Substitutions in a nanobody directed against a DUF504 protein

The target was a DUF504 domain-containing protein from Thermoprotei, with the sequence: MTRKTILGILKEIRYSQVKNKYRIYIKDRMISQGVKVISGEEIAGITQLDQILLVDGTIIPVHRVLRIEADGKVLIDRSTSPGRR

The starting nanobody, numbered sequentially along its chain, was: EVQLVESGGGLVQPGGSLRLSCAASGVISGVYLVGWFRQAPGKGREFVATHLSEGGGSRTNYADSVKGRFTISRDNAGNSVYLQMNSLRAEDTAVYYCLFVVPSPSNPERAVVYWGQGTQVTVSS

Computed backbone of the complex, before any changes:
């Protein structure tokens, strides 16, 4: 694929047979300088408002996603790629 | 149109039990995640329990504060979810909301989340 979006990657995770290889790094305002890491196995869906639904019913806006990895390979990273760099 | 109606709330003494019910009105199919949340006065909505139906099985999750005391269950025949609450404590006082998640009819790869209107649970002497 020539372009990946967070929503596109989340869709790939939802239909993946190996969800446990995915790590999603999420900004967490309850943890000082905190990043919460969730496994692809914790994703239960994507709402029509572009929110991640987790298996415990937690709903996280997609804009809190900082990075997604698969088997250690970075698929998208907003925290280290601020545009032209 | 689908609406979720909670019942079974009320006033109970510490150590007592309540059983909450939540039923969907209208035609609903494909419910794959159900759950309970609660909100005490002046606090945010807190996860209590969920039940996820996966293709080959199911998975339940509980908040640590309720493990061993609360049990989520589901009746697929009636599109109903239940929360059995035992050994109730004052800190369990809250409005309890049920949650149903279905695939969107117009875009099945997306989720539609339905929330109930809430039922009050008060644990007091």
């Amino acid at each position: 694929m020539t372009r990946k979006t967070i929503l596109g990657i989340l869709k790939e995770i939802r239909y993946s047979q190996v969800k446990n290889k995915y790590r999603i790094y999420i900004k967490d305002r309850m943890i000082s300088q905190g990043v919460k890491v969730i496994s692809g196995e914790e994703i239960a869906g994507i709402t029509q408002l572009d929110q991640i639904l987790l298996v415990d019913g937690t709903i996280i806006p997609v804009h809190r996603v900082l990075r997604i990895e698969a088997d250690g390979k970075v698929l998208i990273d907003r925290s280290t790629s601020p545009g032209r760099r | 149109e689908v609406q979720l109606v909670e019942s079974g709330g009320g006033l109970v003494q510490p150590g007592g039990s309540l059983r909450l019910s939540c039923a969907a009105s209208g035609v609903i199919s494909g419910v794959y995640l159900v759950g309970w949340f609660r909100q005490a006065p002046g606090k945010g909505r807190e996860f209590v329990a969920t039940h996820l139906s996966e293709g080959g099985g199911s998975r339940t999750n509980y908040a640590d504060s309720v493990k061993g005391r609360f049990t989520i269950s589901r009746d697929n025949a009636g599109n109903s979810v239940y929360l059995q609450m035992n050994s109730l404590r004052a800190e369990d006082t809250a409005v309890y909301y049920c949650l149903f998640v279905v695939p969107s009819p117009s875009n099945p790869e997306r989720a539609v989340v339905y929330w109930g209107q809430g039922t009050q649970v008060t644990v007091s002497s």

All structures and binding effects described here came from computational prediction, and none was measured in the laboratory.

The first mutant, V113Q, replaced a CDR3 valine that rested against the target's Ile59. Predicted binding was essentially unchanged, and the starting design remained the parent sequence. Gln113 only grazed the target's Thr47, Leu53 and Ile59, suggesting that the valine's contact had contributed little.

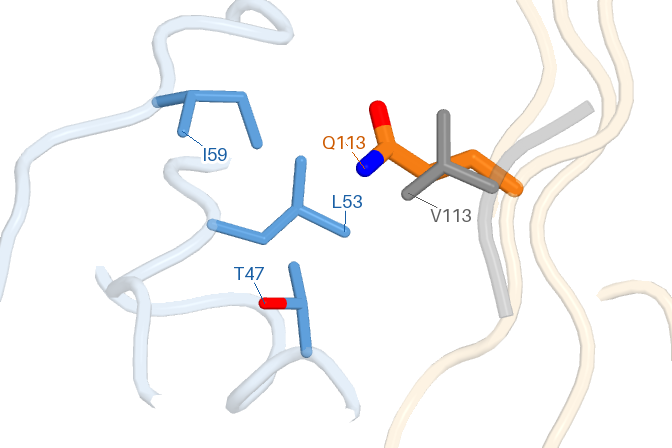
V113Q beside the target's Thr47, Leu53 and Ile59, with the old side chain in gray, the new one in orange and target residues in blue. Only one of the repeated predictions is pictured each time, with dashes for its possible hydrogen bonds; the description keeps to bonds found in a majority of the models.

A111L/V113Q combined that substitution with one at CDR3 Ala111, whose backbone hydrogen-bonded to those of the target's Ile46 and Gln48. This mutant was predicted to bind better and became the parent sequence. Leu111 kept both bonds and lay against the target's Gly45, while the binder's Pro108 gained a backbone hydrogen bond to target Arg14. Since V113Q alone had been neutral, leucine probably supplied the gain by covering the strand surface that glycine leaves exposed.

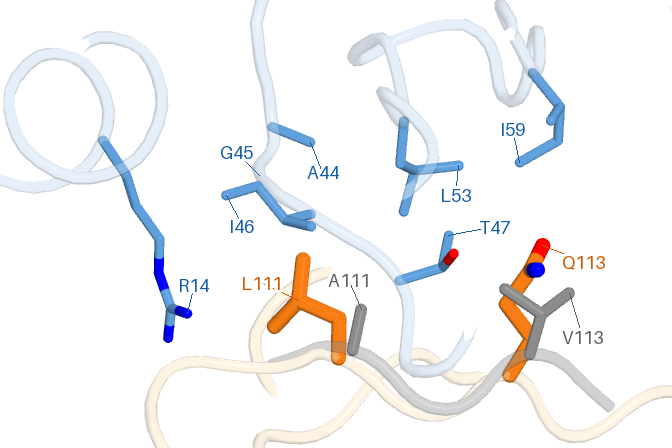
A111L/V113Q with the target's Arg14, Gly45, Ile46, Leu53 and Ile59.

R59K/Q113M altered CDR2 Arg59, which hydrogen-bonded to the backbone of the target's Glu41, and the loosely engaged Gln113. Predicted affinity stayed about level, so neither substitution was kept. Lys59 made no lasting contact, whereas Met113 settled against the target's Leu53 and Ile59. The two effects may have canceled, or both may have been minor.

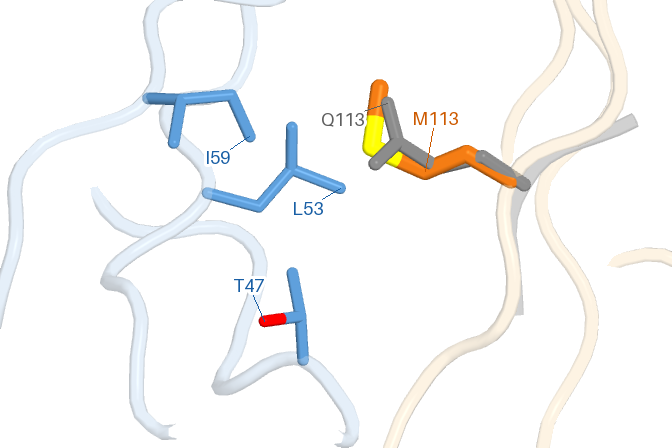
Q113M near the target's Thr47, Leu53 and Ile59.

In Y32W/R110L, CDR1 Tyr32 had touched the target's Ala44 and hydrogen-bonded to its backbone. CDR3 Arg110 had stretched along target residues Ile46, Thr47 and Gln48 and formed a salt bridge with Asp50. The pair was predicted to destabilize the complex greatly, and no reliable binding arrangement emerged. Leucine cannot form a salt bridge and tryptophan lacks tyrosine's hydroxyl, so either could have been responsible.

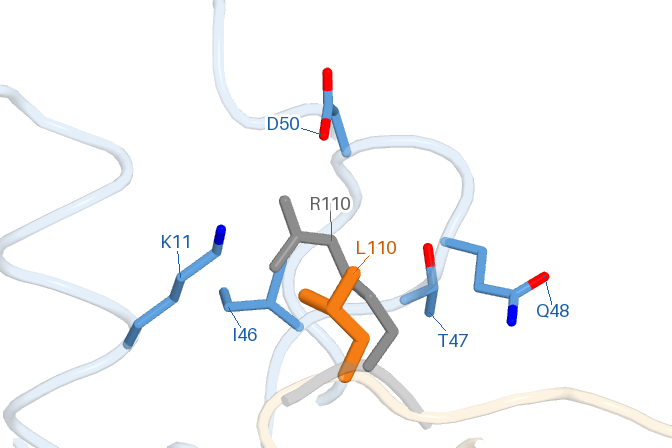
R110L beside the target's Ile46, Thr47, Gln48 and Asp50.

T50I/R59G changed two CDR2 residues. Thr50 had contacted the target's Val55 and Asp56 and hydrogen-bonded to the Val55 backbone, while Arg59 bonded to the backbone of target Glu41. A large predicted loss followed, with the nanobody's placement uncertain. Neither new residue has a hydrogen-bonding side chain, and glycine may also have loosened the loop.

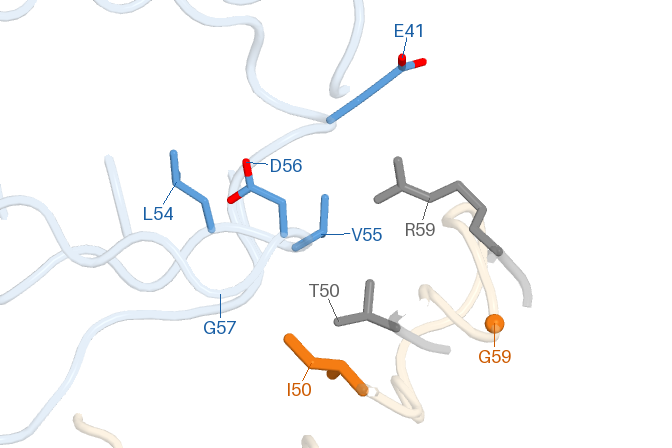
T50I/R59G with the target's Glu41, Val55 and Asp56.

E54K reversed the charge of a CDR2 glutamate that formed a salt bridge with the target's Lys19. The mutant was predicted to bind far worse and could not be positioned with confidence. Repulsion between the new lysine and a target surface bearing Lys19 and Arg14 was a plausible cause.

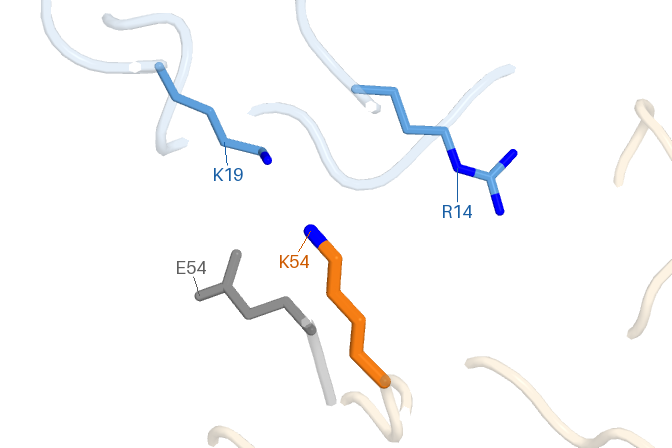
E54K near the target's Arg14 and Lys19.

L111D put an acid in place of the leucine that covered the target's Gly45 and paired through its backbone with Ile46 and Gln48. This was expected to reduce affinity sharply, and it yielded no dependable model of the complex. Aspartate would have offered little nonpolar surface, and burying its charge against the strand was probably costly.

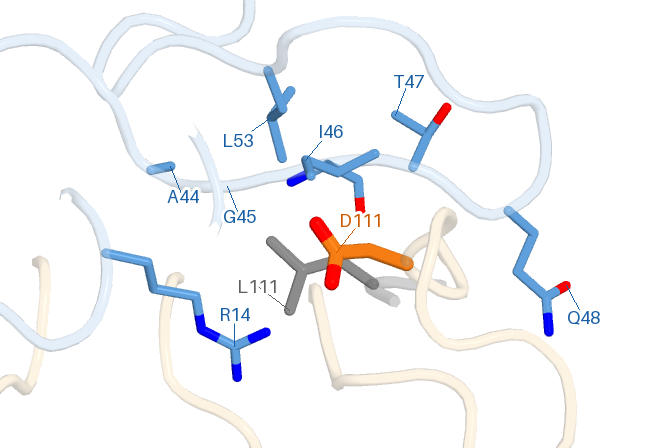
L111D, laid onto the earlier design's pose, with the target's Arg14, Gly45, Ile46 and Gln48.

Y32M/L33F replaced neighboring CDR1 residues, the tyrosine bonded to the backbone of the target's Ala44 and the leucine touching target Val55. Predicted binding was much weaker, and the binding mode was unresolved. Methionine could not reproduce the hydroxyl's hydrogen bond, and phenylalanine may have been too bulky, but their effects could not be separated.

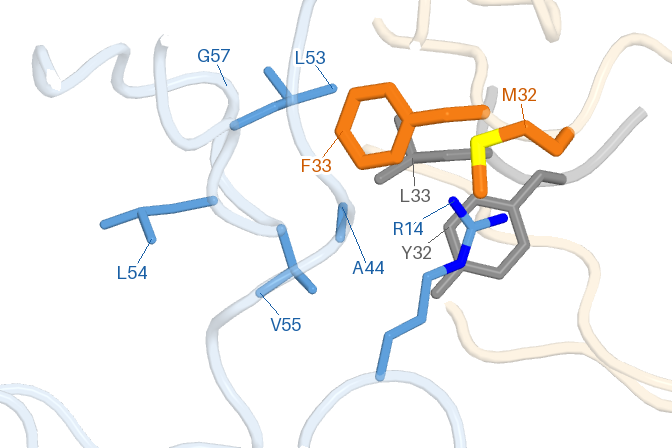
Y32M/L33F beside the target's Ala44, Leu53 and Val55.

R110K/L111H altered the arginine that reached the target's Asp50 and the leucine over target Gly45. The result was a severe predicted loss, without a trustworthy bound structure. Lysine retained the charge but has a shorter reach and fewer hydrogen-bond donors, while histidine brought a polar ring to a site held by an aliphatic chain. Either might have disturbed this stretch of CDR3.

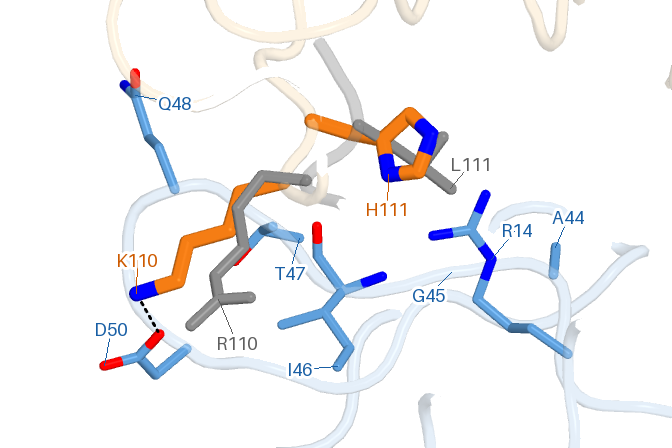
R110K/L111H with the target's Gly45, Ile46, Gln48 and Asp50.

S104P/R110Y exchanged a CDR3 serine that hydrogen-bonded to the target's Gln48, together with the arginine paired with target Asp50. The mutant was predicted to bind worse. Pro104 merely brushed Gln48. Tyr110 still lay along the target strand from Ile46 to Gln48 and added a hydrogen bond to target Lys11, but the salt bridge was gone. The new contacts apparently did not repay the two lost polar interactions.

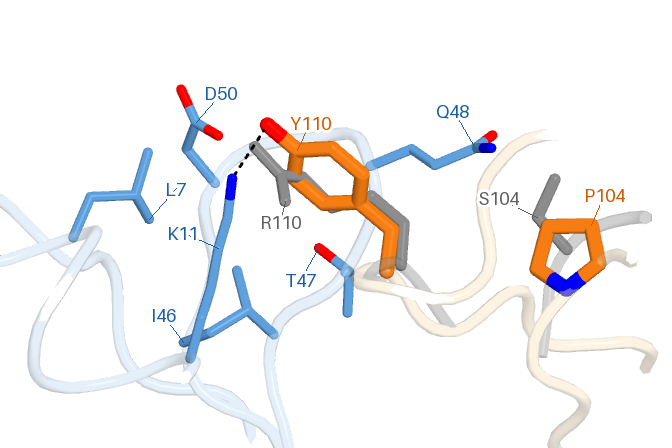
S104P/R110Y near the target's Lys11, Ile46, Gln48 and Asp50.

L111Y introduced an aromatic ring where leucine had rested on the target's Gly45. It was predicted to destabilize the complex considerably. Tyr111 preserved the backbone pairing, touched the target's Gly45 and Leu53, and hydrogen-bonded to Arg14. Elsewhere, however, the binder's Glu54, Val101 and Pro108 lost their respective contacts with target Lys19, Leu53 and Arg14. The larger ring seemed to have gained its contacts by displacing other parts of the interface.

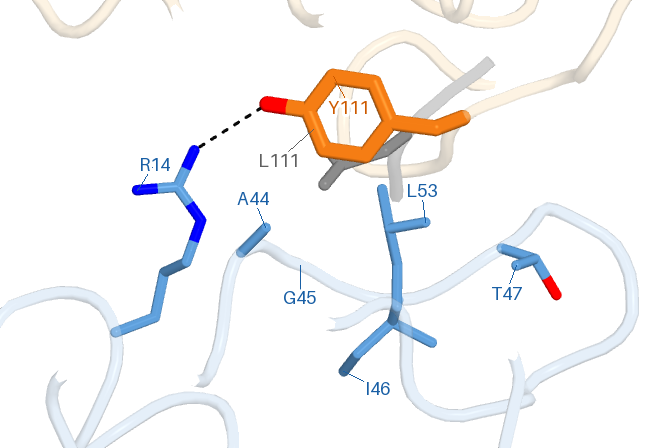
L111Y with the target's Arg14, Gly45, Ile46 and Leu53.

E109D shortened a CDR3 glutamate that lay against the target's Lys11 and formed a salt bridge with it. The substitution was expected to enhance affinity and entered the parent sequence. Asp109 retained both interactions and added a hydrogen bond to Tyr15 on the same target helix. The shorter chain probably placed the carboxylate where it could serve both partners.

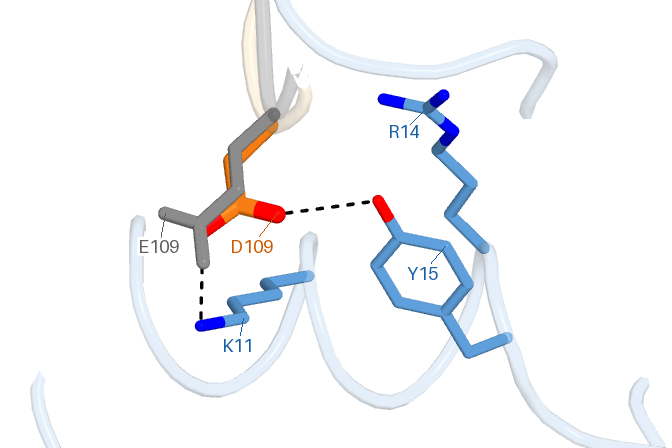
E109D beside the target's Lys11, Arg14 and Tyr15.

S104D/R110Y again changed the residues that engaged the target's Gln48 and Asp50. Predicted binding was weaker. Asp104 maintained the hydrogen bond to Gln48, and Tyr110 bonded to target Lys11. The Asp50 salt bridge disappeared, as did the one between the binder's Asp109 and Lys11 and the backbone bond from Leu111 to target Gln48. Tyr110 was common to two unfavorable mutants, which pointed to a preference for arginine, although it was never tested alone.

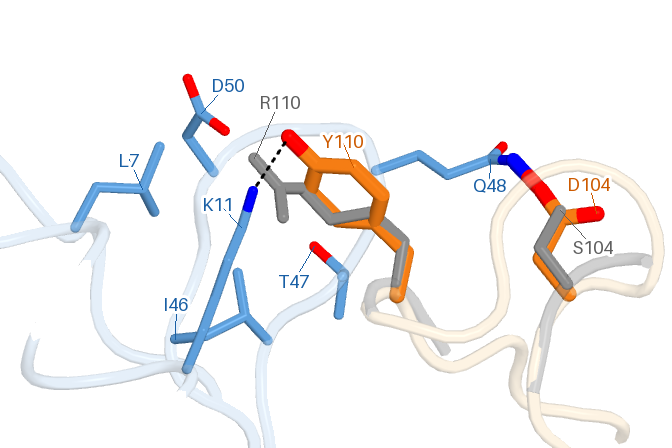
S104D/R110Y with the target's Lys11, Thr47, Gln48 and Asp50.

T50M/D109E replaced the threonine bonded to the backbone of the target's Val55 and the aspartate that engaged target Lys11 and Tyr15. This mutant was predicted to bind much worse. Met50 touched the target's Val55 and Asp56 without a hydrogen bond, Glu109 kept Lys11 but lost Tyr15, and the binder's Arg110 came close to the like-charged Lys11. The loss exceeded the earlier gain from E109D, implying that methionine added a penalty of its own.

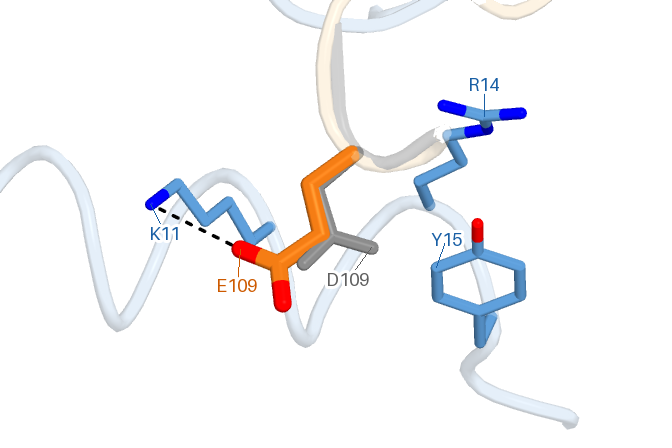
D109E near the target's Lys11, Arg14 and Tyr15.

V34M enlarged a CDR1 residue with no persistent target contact. It made no appreciable difference to predicted binding and was not retained. Met34 likewise stayed clear of the target, which probably explained the tolerance.

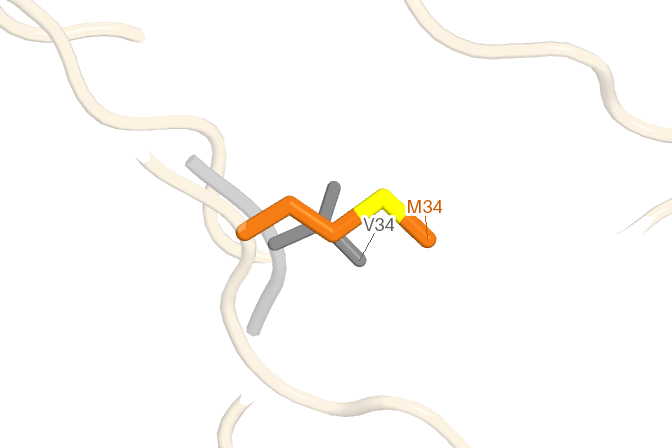
V34M, with no target residue close enough to be drawn.

I28L/L33M changed two CDR1 residues, of which Ile28 made no stable target contact and Leu33 touched the target's Val55. The pair was predicted to stabilize the complex, and both substitutions were carried forward. Leu28 remained out of contact, while Met33 reached the target's Ala44 as well as Val55. The binder's framework residue Asn61 also met Val55, although its Glu54 lost the salt bridge to target Lys19. Methionine's flexible reach offered a plausible explanation, but an indirect effect of Leu28 could not be excluded.

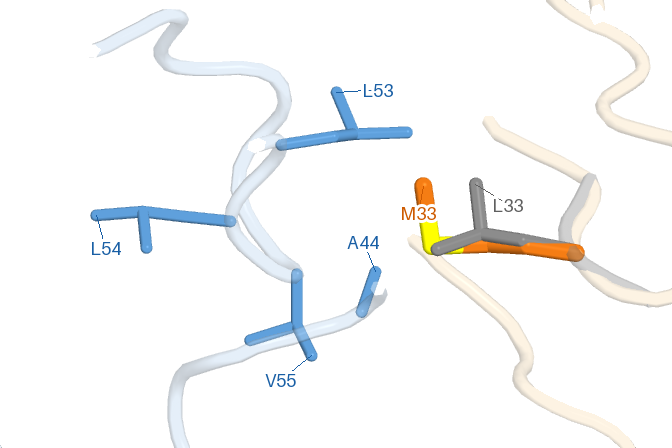
L33M beside the target's Ala44, Leu53 and Val55.

L111M replaced the leucine that now touched both Arg14 and Gly45 of the target. A large predicted loss resulted. Met111 kept the backbone pairing and the Arg14 contact but no longer covered Gly45. The binder's Tyr32 lost its hydrogen bond to target Ala44, and Asp109 lost those to target Arg14 and Tyr15. Leucine's branched shape therefore appeared to matter beyond simple hydrophobicity.

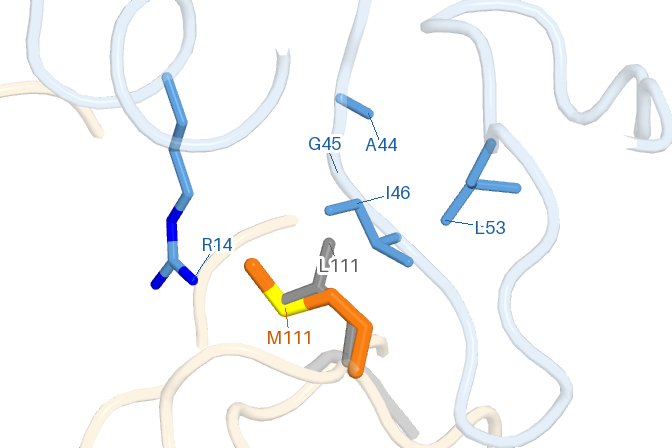
L111M with the target's Arg14, Ala44, Gly45 and Ile46.

L52Q placed an amide at a CDR2 position that only skimmed the target's Ala44 and Val55. It was expected to reduce affinity. Gln52 was equally peripheral, the binder's Asn61 left Val55, and its Glu54 regained target Lys19. These contacts did not clearly explain the loss, though a polar group may have suited the nonpolar surroundings poorly.

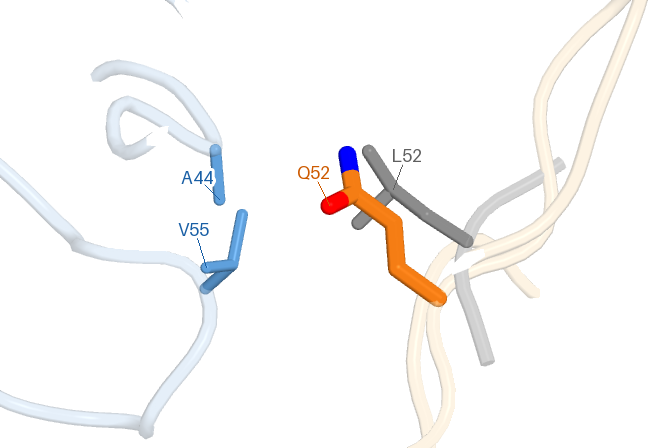
L52Q near the target's Ala44 and Val55.

V101L lengthened a CDR3 valine that sat against the target's Leu53. The mutant was predicted to bind worse. Leu101 still touched Leu53, but the binder's Met33 lost target Ala44, and both Ser104 and Leu111 lost hydrogen bonds to target Gln48. The added bulk probably shifted the neighboring loops.

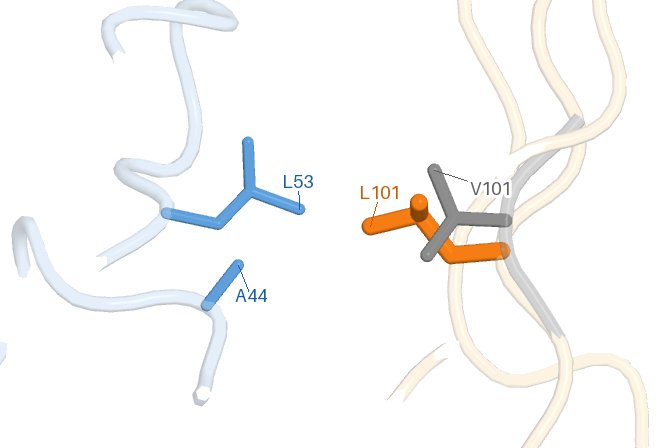
V101L beside the target's Ala44 and Leu53.

The best design overall carried I28L/L33M/E109D/A111L/V113Q. It was predicted to bind far better than the starting nanobody, with a confidently modelled interface, and its sequence was: EVQLVESGGGLVQPGGSLRLSCAASGVLSGVYMVGWFRQAPGKGREFVATHLSEGGGSRTNYADSVKGRFTISRDNAGNSVYLQMNSLRAEDTAVYYCLFVVPSPSNPDRLVQYWGQGTQVTVSS

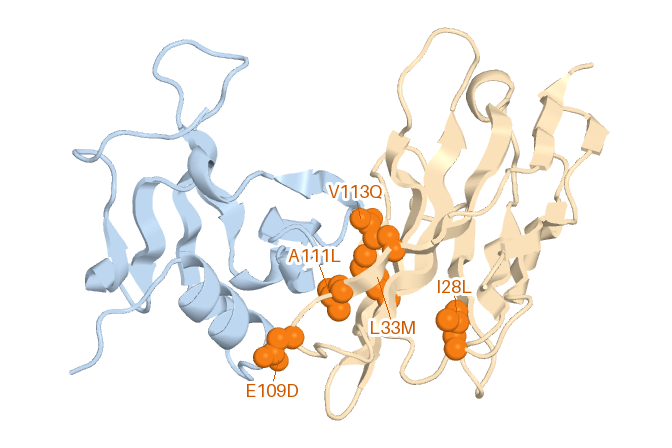
The whole final complex, with the target in pale blue, the binder in pale orange and side chains differing from the start as orange spheres.

The predictions favored an interface organized around CDR3 positions 109 to 111. These suited a short acid at 109 for the target's Lys11 and Tyr15, arginine at 110 for its Asp50, and leucine at 111 to cover its Gly45 while pairing through the backbone with Ile46 and Gln48. Around that core, the favored binder had a compact valine at 101 against target Leu53, a flexible methionine at 33 across Ala44 and Val55, and a nonpolar residue at 52. Its Tyr32, Thr50 and Ser104 supplied hydrogen bonds to the target's Ala44, Val55 and Gln48, although these positions, like 33 and 110, were changed only in combination. Binder positions 34 and 113 appeared tolerant.

The models disfavored a positive charge at binder position 54, extra bulk at 101, and acidic, aromatic or long unbranched side chains at 111. On this target, added contacts were predicted to help mainly when they left the surrounding hydrogen bonds largely intact.